User: A methionine at the very start of the target chain sits beside a surface of loops, strands and helices. The target is a NIPSNAP domain-containing protein from Thermobacillus, possibly just one domain of it, and the binder is a nanobody of 126 residues.

Target: MFICFAEYRIAEENRERYLELMARLRPSYPMVYLYEGTDQPGLFVEVWEAGTREEAERLRAMRLAPDSPWNPVNRLASGTVRMWMFHSV

Starting nanobody: QVQLVESGGGLVQAGGSLRLSCAVSGRSASEYLIGWFRQAPGKEREFVAGILGLLGRTYVADSAKGRFTISRDNAKNSVYLQMDSLKPEDTALYYCAAAGLANAYGYSRPEAYDYWGQGTQVTVSS

Predicted structure:
Amino acid sequence: MFICFAEYRIAEENRERYLELMARLRPSYPMVYLYEGTDQPGLFVEVWEAGTREEAERLRAMRLAPDSPWNPVNRLASGTVRMWMFHSV
Amino acid sequence: QVQLVESGGGLVQAGGSLRLSCAVSGRSASEYLIGWFRQAPGKEREFVAGILGLLGRTYVADSAKGRFTISRDNAKNSVYLQMDSLKPEDTALYYCAAAGLANAYGYSRPEAYDYWGQGTQVTVSS
């Protein structure tokens, strides 16, 4: 089991736009889970589940591609969106 | 690489209940999207329910919402379809199937699934 993980901030003035965008994107990406920091409002985490390393690599590559459907999310986030891969232990 | 074996089908009166089991071997069920499909004679396979990945997000077809529940037992590496309030229209051959998580966009389409069981018959009498 693998995950791809991205963490970023969304400024309060962009919060509603961000959540509306995610509501439109997420039905096409059922392997994606979205979280907000319980004690850190505006800090968001994407968790992308993958069964293999190869699947995780493909998902990360697609999420970060120049033509990704997720690029509007990147434009709302503070700073550069990066994504890391992890495996279960 | 992964094998799927269904069980628990049978004959039941309308309004009754059955629990189908999908025994997964070779790999952990949590590494896949596991779906239940059904096929009545002369009809195409139709999606019934699915369970996705380690976190276990579930999907249930509109025709089964409120009546069917999908679950997983990781210790037994098995996926279950609890079917309640059964109707004669639920009569079909029920299949368990597995897809890679990267294909989960297509969770309701049979072509997204690479591994299939042989099926278990459910017959609901009036």
């Amino acid at each position: 089991m693998f995950i791809c993980f991205a963490e970023y901030r969304i400024a309060e003035e962009n919060r509603e736009r961000y959540l509306e965008l995610m509501a439109r994107l997420r039905p096409s990406y059922p392997m994606v889970y979205l979280y907000e920091g319980t004690d850190q409002p505006g800090l968001f985490v994407e968790v992308w589940e993958a069964g293999t390393r190869e699947e995780a690599e493909r998902l990360r590559a697609m999420r970060l591609a120049p033509d990704s459907p997720w690029n509007p999310v990147n434009r709302l986030a503070s700073g550069t969106v990066r994504m890391w891969m992890f495996h279960s232990v | 690489q992964v094998q799927l074996v269904e069980s628990g089908g049978g004959l039941v009166q309308a309004g009754g209940s059955l629990r189908l089991s999908c025994a997964v071997s070779g790999r952990s069920a949590s590494e896949y999207l596991i779906g239940w499909f059904r096929q009545a004679p002369g009809k195409e396979r139709e999606f019934v329910a699915g369970i996705l990945g380690l976190l276990g997000r579930t999907y249930v077809a509109d025709s089964a919402k409120g009546r069917f529940t999908i679950s997983r037992d990781n210790a037994k590496n098995s996926v279950y379809l609890q079917m309640d309030s059964l109707k004669p229209e639920d009569t079909a051959l029920y299949y368990c199937a597995a897809a890679g998580l990267a294909n989960a966009y297509g969770y309701s389409r049979p072509e997204a699934y690479d591994y299939w069981g042989q099926g278990t018959q459910v017959t609901v009498s009036s």

How should I read what follows?

Expert: All structures and outcomes here come from computer prediction, so real binding may differ. Numbering runs sequentially along each chain, with no antibody scheme. Every replacement is in the nanobody, and each mutant is made from the best design so far and compared with it. At the outset that is the starting nanobody, whose position on the target is uncertain.

User: What does G53P/Y105N do?

Expert: Predicted affinity falls. Proline restricts the CDR2 backbone where glycine allowed freedom, and asparagine replaces a CDR3 aromatic ring with a small amide. Neither design has a reliable placement, so contacts cannot explain the loss.

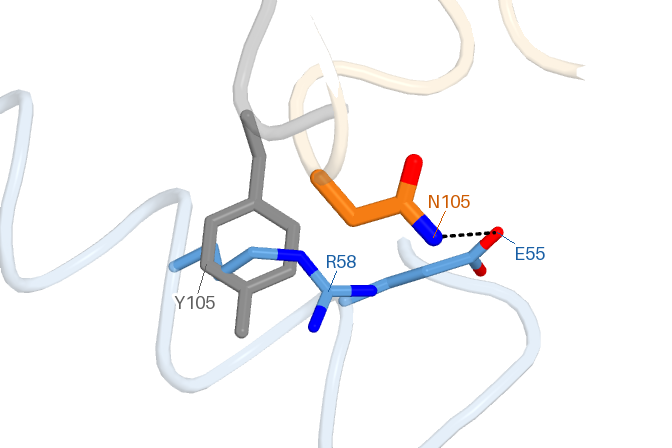
Y105N near target E55 and R58, with the old binder laid onto the new pose, the old side chain gray, the new one orange and target residues blue. Here and below, any dashes link polar atoms that lie close in one sampled model; a bond that most other predictions lack is treated as absent in the text.

User: And L52A/L54R, both in CDR2?

Expert: This pair lowers predicted affinity. One leucine shrinks to a methyl group and the other becomes long and positively charged. Losing hydrophobic surface could matter, though the binding geometry is too uncertain to tell.

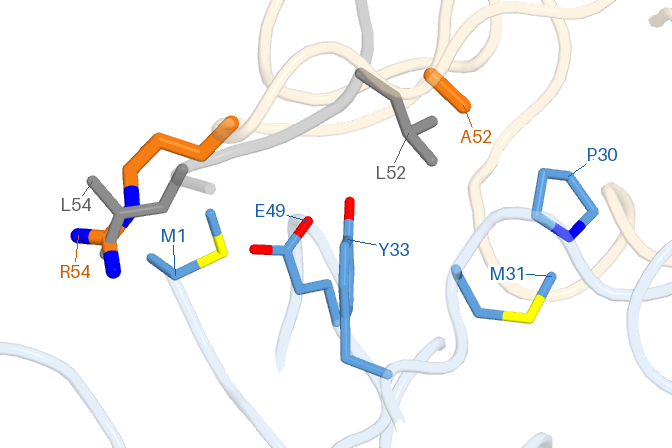
L52A and L54R with target M1, P30, M31, Y33 and E49.

User: What about L52R/A104Y?

Expert: Predicted affinity drops. The mutant puts a charge in place of a CDR2 leucine and a large ring in place of a CDR3 alanine. It finds no dependable fit, and either replacement could be responsible.

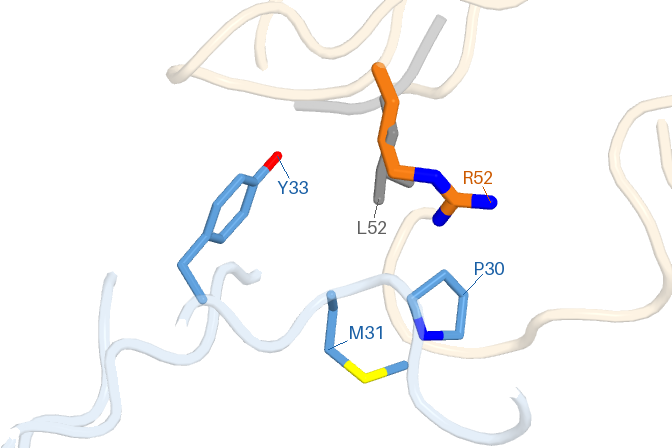
L52R beside target P30, M31 and Y33.

User: How does E31A/G100I fare?

Expert: It falls below the starting design in predicted affinity. CDR1 loses a negative charge, while a flexible CDR3 glycine becomes a branched hydrophobic residue. There are no trustworthy contacts to compare.

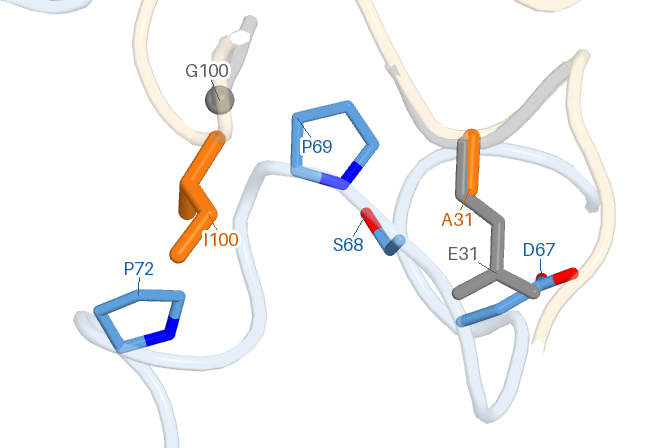
E31A and G100I with target D67, S68, P69 and P72, the old binder laid onto the new pose.

User: What happens with R27M/L55R?

Expert: Affinity is predicted to fall. In effect, a positive charge moves from CDR1 to CDR2, where it displaces a leucine. The nanobody's placement remains unresolved, leaving the cause open.

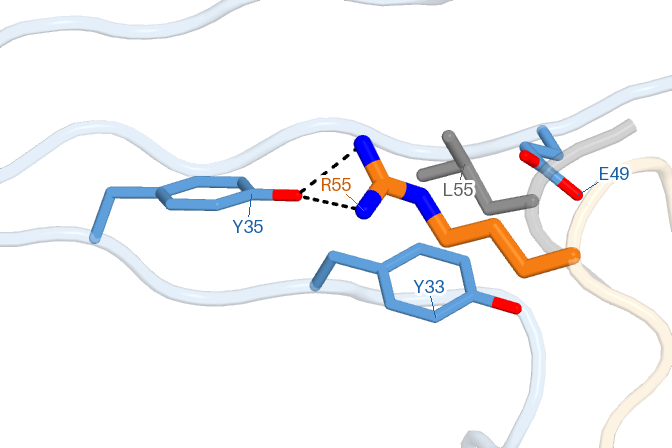
L55R near target Y33, Y35 and E49.

User: Suppose we add acidic residues with S30D/L101E?

Expert: Predicted affinity goes down. CDR1 and CDR3 each gain a carboxylate, a group that is costly to bury without a partner. Without a settled complex, I cannot say whether that cost applies here.

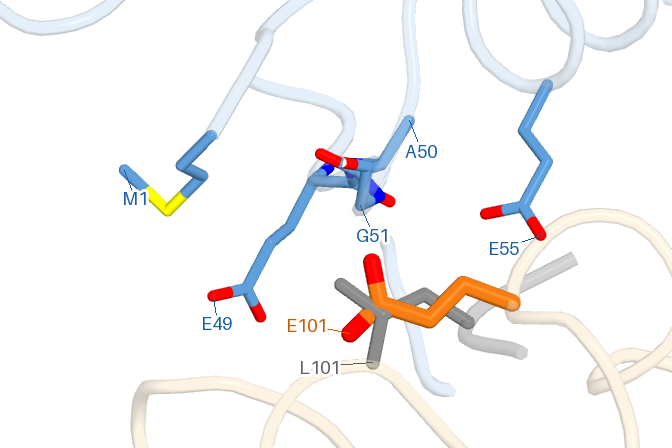
L101E with target M1, E49, A50, G51 and E55.

User: What is the effect of L55S/Y105F?

Expert: The result is a fall in predicted affinity. Serine makes a CDR2 position small and polar, and phenylalanine keeps the CDR3 ring without its hydroxyl. No reliable interface emerges to account for it.

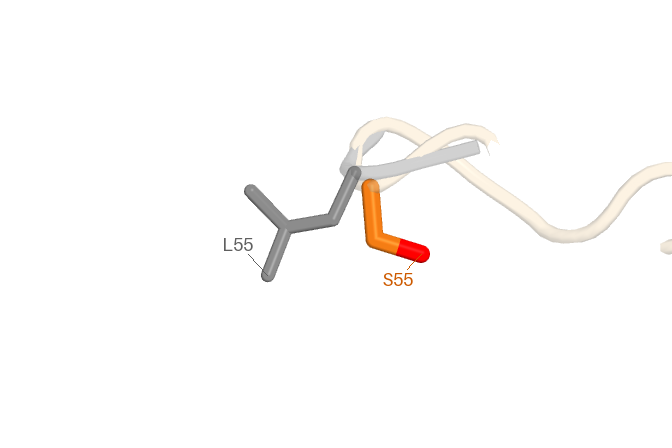
L55S, with the old binder laid onto the new pose and no target residue near enough to draw.

User: How about L54V/Y105H?

Expert: Predicted affinity stays about level, so the starting design is kept. This mutant does have a readable interface, however. Its V54 in CDR2 rests against target M1 and forms a backbone hydrogen bond to target E49, while its H105 in CDR3 lies against target S28. Valine suits methionine's nonpolar side chain, but these contacts bring no clear predicted gain.

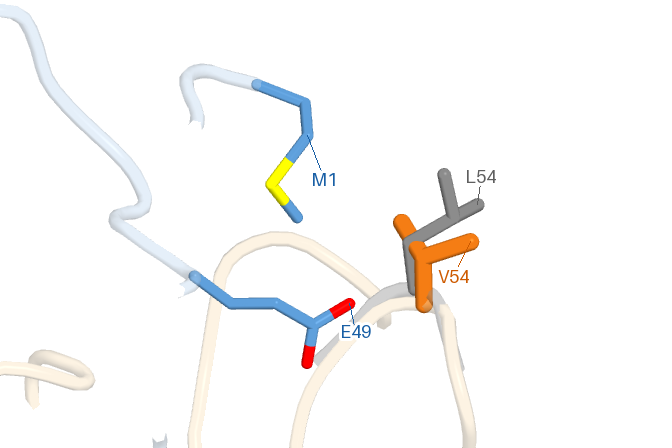
L54V next to target M1 and E49.

User: What does I34M/A102S change?

Expert: It leaves predicted affinity essentially unchanged and is not carried forward. Methionine keeps the CDR1 position hydrophobic, and serine adds only a hydroxyl in CDR3. These are modest changes, and the placement stays uncertain.

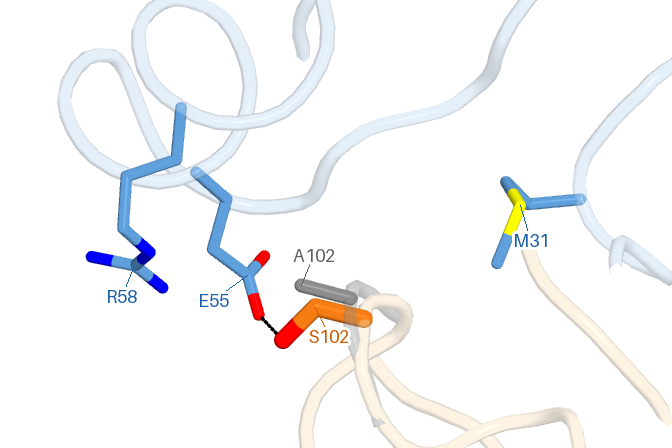
A102S near target M31, E55 and R58.

User: And the larger side chains of S30Q/L101W?

Expert: Predicted affinity declines. Glutamine lengthens a polar CDR1 residue, and tryptophan puts a broad, rigid ring system in CDR3. Crowding is conceivable, but no dependable contacts support that explanation.

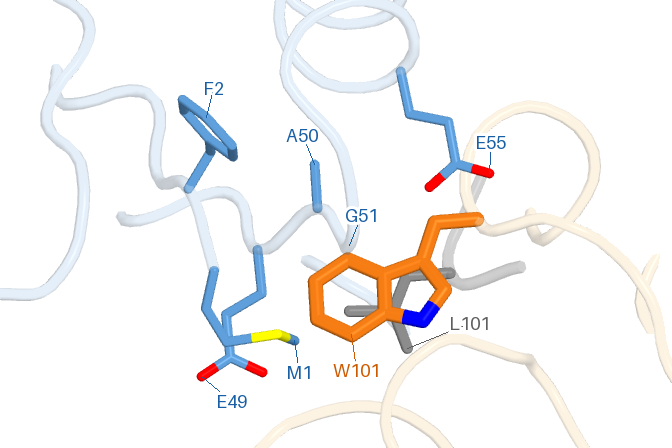
L101W with target M1, F2, E49, A50, G51 and E55.

User: What comes of G53P/L55A?

Expert: Predicted affinity falls, and the geometry remains in doubt. CDR2 is stiffened and loses most of a leucine side chain. Both mutants containing G53P have lost ground, although each carries another replacement that could be the cause.

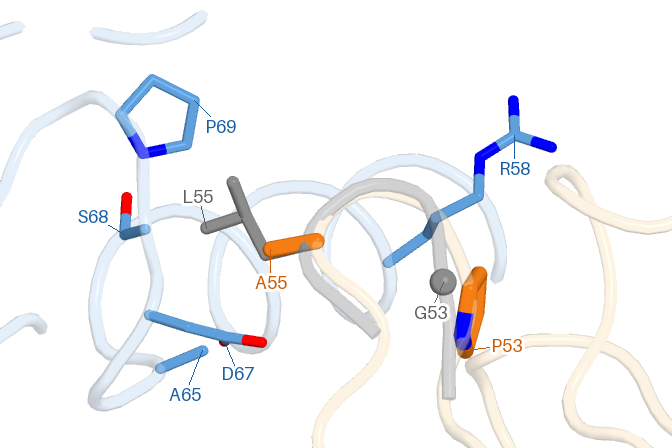
G53P and L55A with target R58, A65, D67, S68 and P69, the old binder laid onto the new pose.

User: How does L54H/A102K compare?

Expert: Its predicted affinity is lower. A polar ring replaces leucine in CDR2, and a long, positive side chain replaces alanine in CDR3. With no settled binding position, neither can be tied to a particular clash.

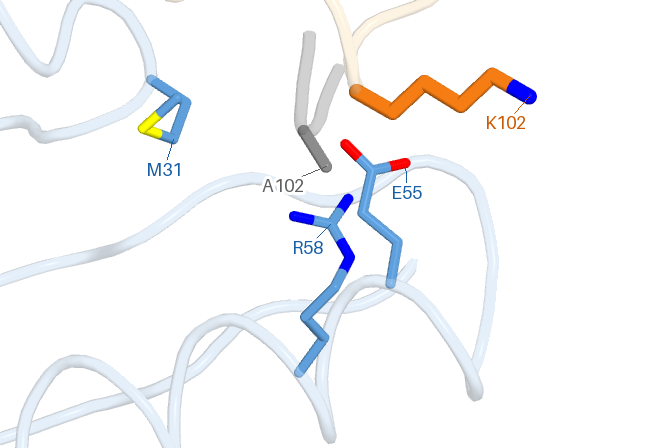
A102K beside target M31, E55 and R58.

User: What about L52H/A102N?

Expert: Down goes the predicted affinity. Nonpolar residues in CDR2 and CDR3 both become polar, and no clear interface forms. Every mutant that replaces binder L52 has fared worse, which hints that the leucine is useful without isolating its effect.

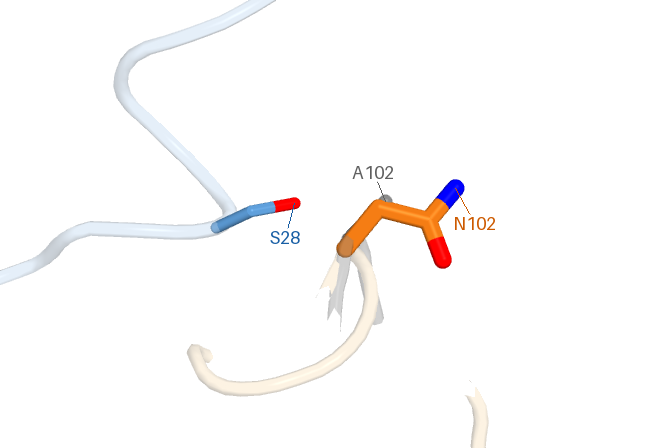
A102N near target S28, with the old binder laid onto the new pose.

User: What happens when L54K/Y59E puts opposite charges into CDR2?

Expert: Predicted affinity holds roughly steady, and the starting design remains the best design so far. The placement is still unclear. Position 54 may tolerate quite different side chains, though the two replacements could also offset each other.

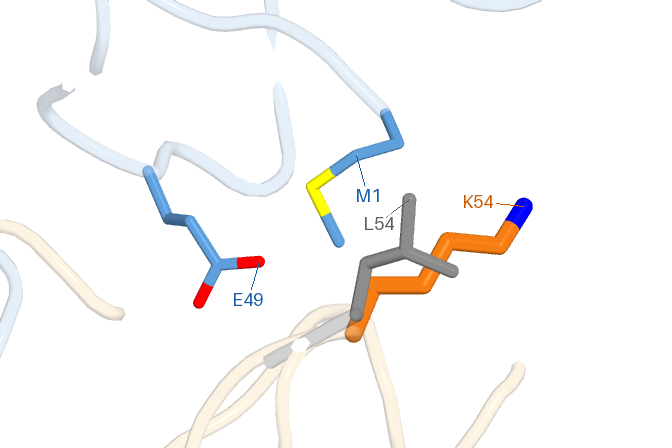
L54K with target M1 and E49.

User: And A104L/Y105F, side by side in CDR3?

Expert: A drop in predicted affinity follows. Both replacements make the loop more hydrophobic, yet the nanobody finds no reliable fit. Extra nonpolar surface generally helps only where the target offers a matching shape.

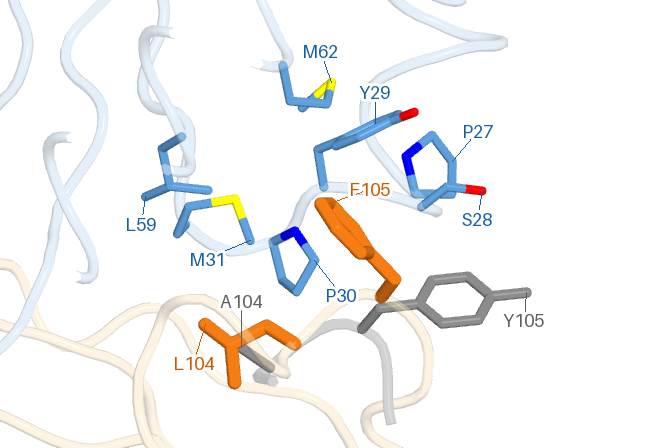
A104L and Y105F with target P27, S28, Y29, P30, M31, L59 and M62.

User: What does L101I/Y105D do in the same loop?

Expert: Predicted affinity rises, and this becomes the best design so far. Where the starting design had no defined contacts, binder I101 now sits against target E49 and A50 and makes a backbone hydrogen bond to target E55. Binder D105 only grazes target S28 and P30.

Isoleucine keeps leucine's size and hydrophobicity but branches closer to the backbone, which may suit this spot better than the glutamate or tryptophan in earlier mutants. Aspartate might be comfortable at a partly exposed edge. Since they arrive together, neither can claim the gain alone.

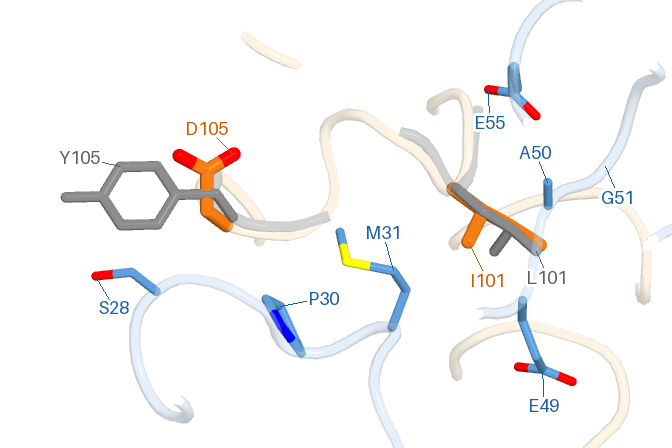
L101I and Y105D with target S28, P30, M31, E49, A50, G51 and E55.

User: On that background, what about Y32L/L54Q?

Expert: The pair raises predicted affinity and joins L101I/Y105D in the best design so far. Binder position 32, in CDR1, has no lasting contact with the target as either tyrosine or leucine. In CDR2, Q54 does what L54 did, leaning on target M1 and making a backbone hydrogen bond to target E49. Elsewhere, binder D105 settles more closely against target S28.

The contacts at the replaced positions do not explain the gain. Leucine, valine and glutamine all give the same ones at position 54, which fits a backbone bond that needs no particular side chain.

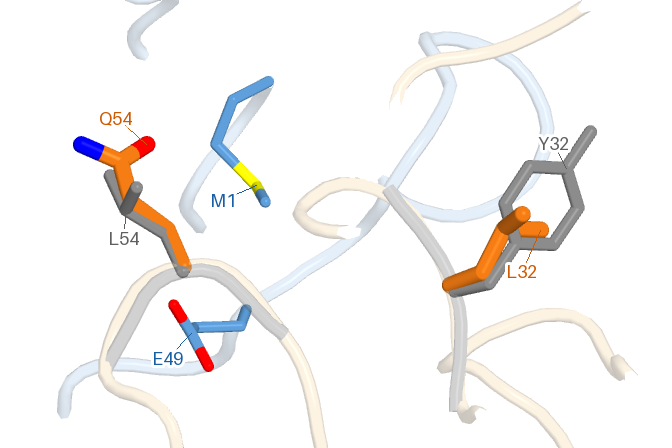
Y32L and L54Q with target M1 and E49.

User: What is the outcome of R27Q/G53Q?

Expert: Predicted affinity falls sharply, and the mutant is set aside. Beforehand, binder R27 in CDR1 brushes target G51, T52 and E55, and binder G53 in CDR2 lightly touches target E49. Afterwards, the nanobody has no dependable placement.

Removing the arginine may cost an attraction to the target's acidic E55. Replacing the glycine may crowd or reshape CDR2 beside target E49. Both ideas fit the earlier losses with R27M and G53P, but none of these replacements appears alone.

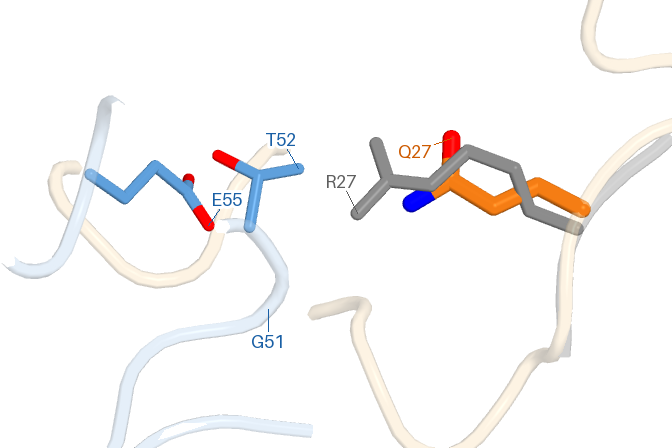
R27Q with target G51, T52 and E55, the mutant laid onto the earlier design's pose.

User: And A99I/G100P, near the start of CDR3?

Expert: Predicted affinity rises by a large margin, making this the best design so far. Locally, little changes: binder I99, like the alanine, has no persistent target contact, and P100 skims target E55 as the glycine did.

The differences lie elsewhere. Binder R27 gains a salt bridge with target E55, binder L52 nestles against target M31, and binder G106 forms a hydrogen bond with target S28, backbone to backbone. Meanwhile, binder I101 loses its hydrogen bond to target E55, and binder D105 loses its close fit against target S28. Proline limits backbone motion and isoleucine may brace the loop from within, so a better-shaped CDR3 is a plausible explanation. Their separate contributions are unknown.

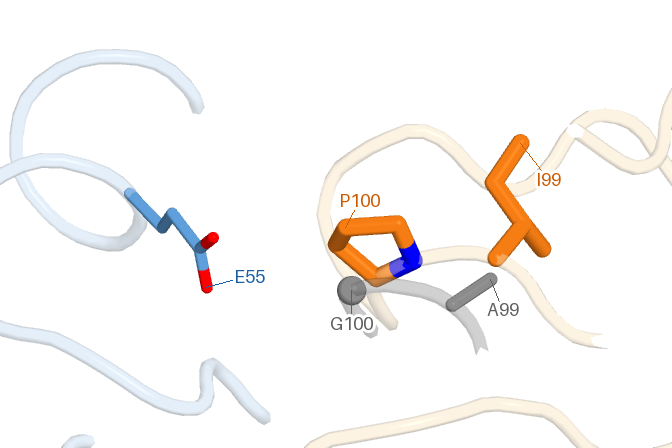
A99I and G100P with target E55.

User: Which design comes out best overall?

Expert: The one carrying Y32L/L54Q/A99I/G100P/L101I/Y105D. Its predicted affinity is far above that of the starting nanobody, and its interface is modelled with confidence.

Its sequence is: QVQLVESGGGLVQAGGSLRLSCAVSGRSASELLIGWFRQAPGKEREFVAGILGQLGRTYVADSAKGRFTISRDNAKNSVYLQMDSLKPEDTALYYCAAIPIANADGYSRPEAYDYWGQGTQVTVSS

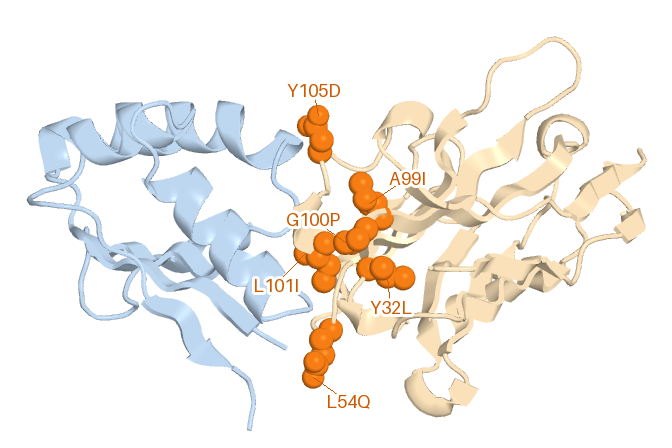
The whole final complex, with the target pale blue, the binder pale orange and side chains that differ from the start shown as orange spheres.

User: So what does this target want from a binder?

Expert: The predictions favor nonpolar contact across the target's P30, M31 and Y33. Binder L52 covers P30 and M31, A104 meets P30, and L55 lies against Y33. Binder I101 now spans target M31 and E49, while A102 fits against target E55 and L59. That suggests medium-sized aliphatic side chains at binder positions 52, 55 and 101, and small ones at 102 and 104.

Polar contacts surround this patch. A positive residue at binder position 27 pairs with target E55, and binder N103 hydrogen-bonds to target R58. Binder R57 lies along target Y33 and hydrogen-bonds to the backbone of target P30 and V32, although it comes close to the like charge of target R26. Neither R57 nor N103 is varied, so their roles rest on the modelled structure alone.

Backbone shape also appears to matter. Binder Q54 and L55 make backbone hydrogen bonds to target E49, and binder G106 bonds to the backbone of target S28. Position 54 accepts several side chains against target M1, and binder E31 rests on target G51. The predictions favor keeping glycine at binder position 53, along with the I99 and P100 pair that seems to position CDR3.

They argue against removing binder R27, replacing L52 or L55 with small or polar residues, putting a charge or a large ring at 101, and adding bulk at 102 or 104. These cautions all come from paired replacements, mostly in uncertain complexes, so they are guides to what to test.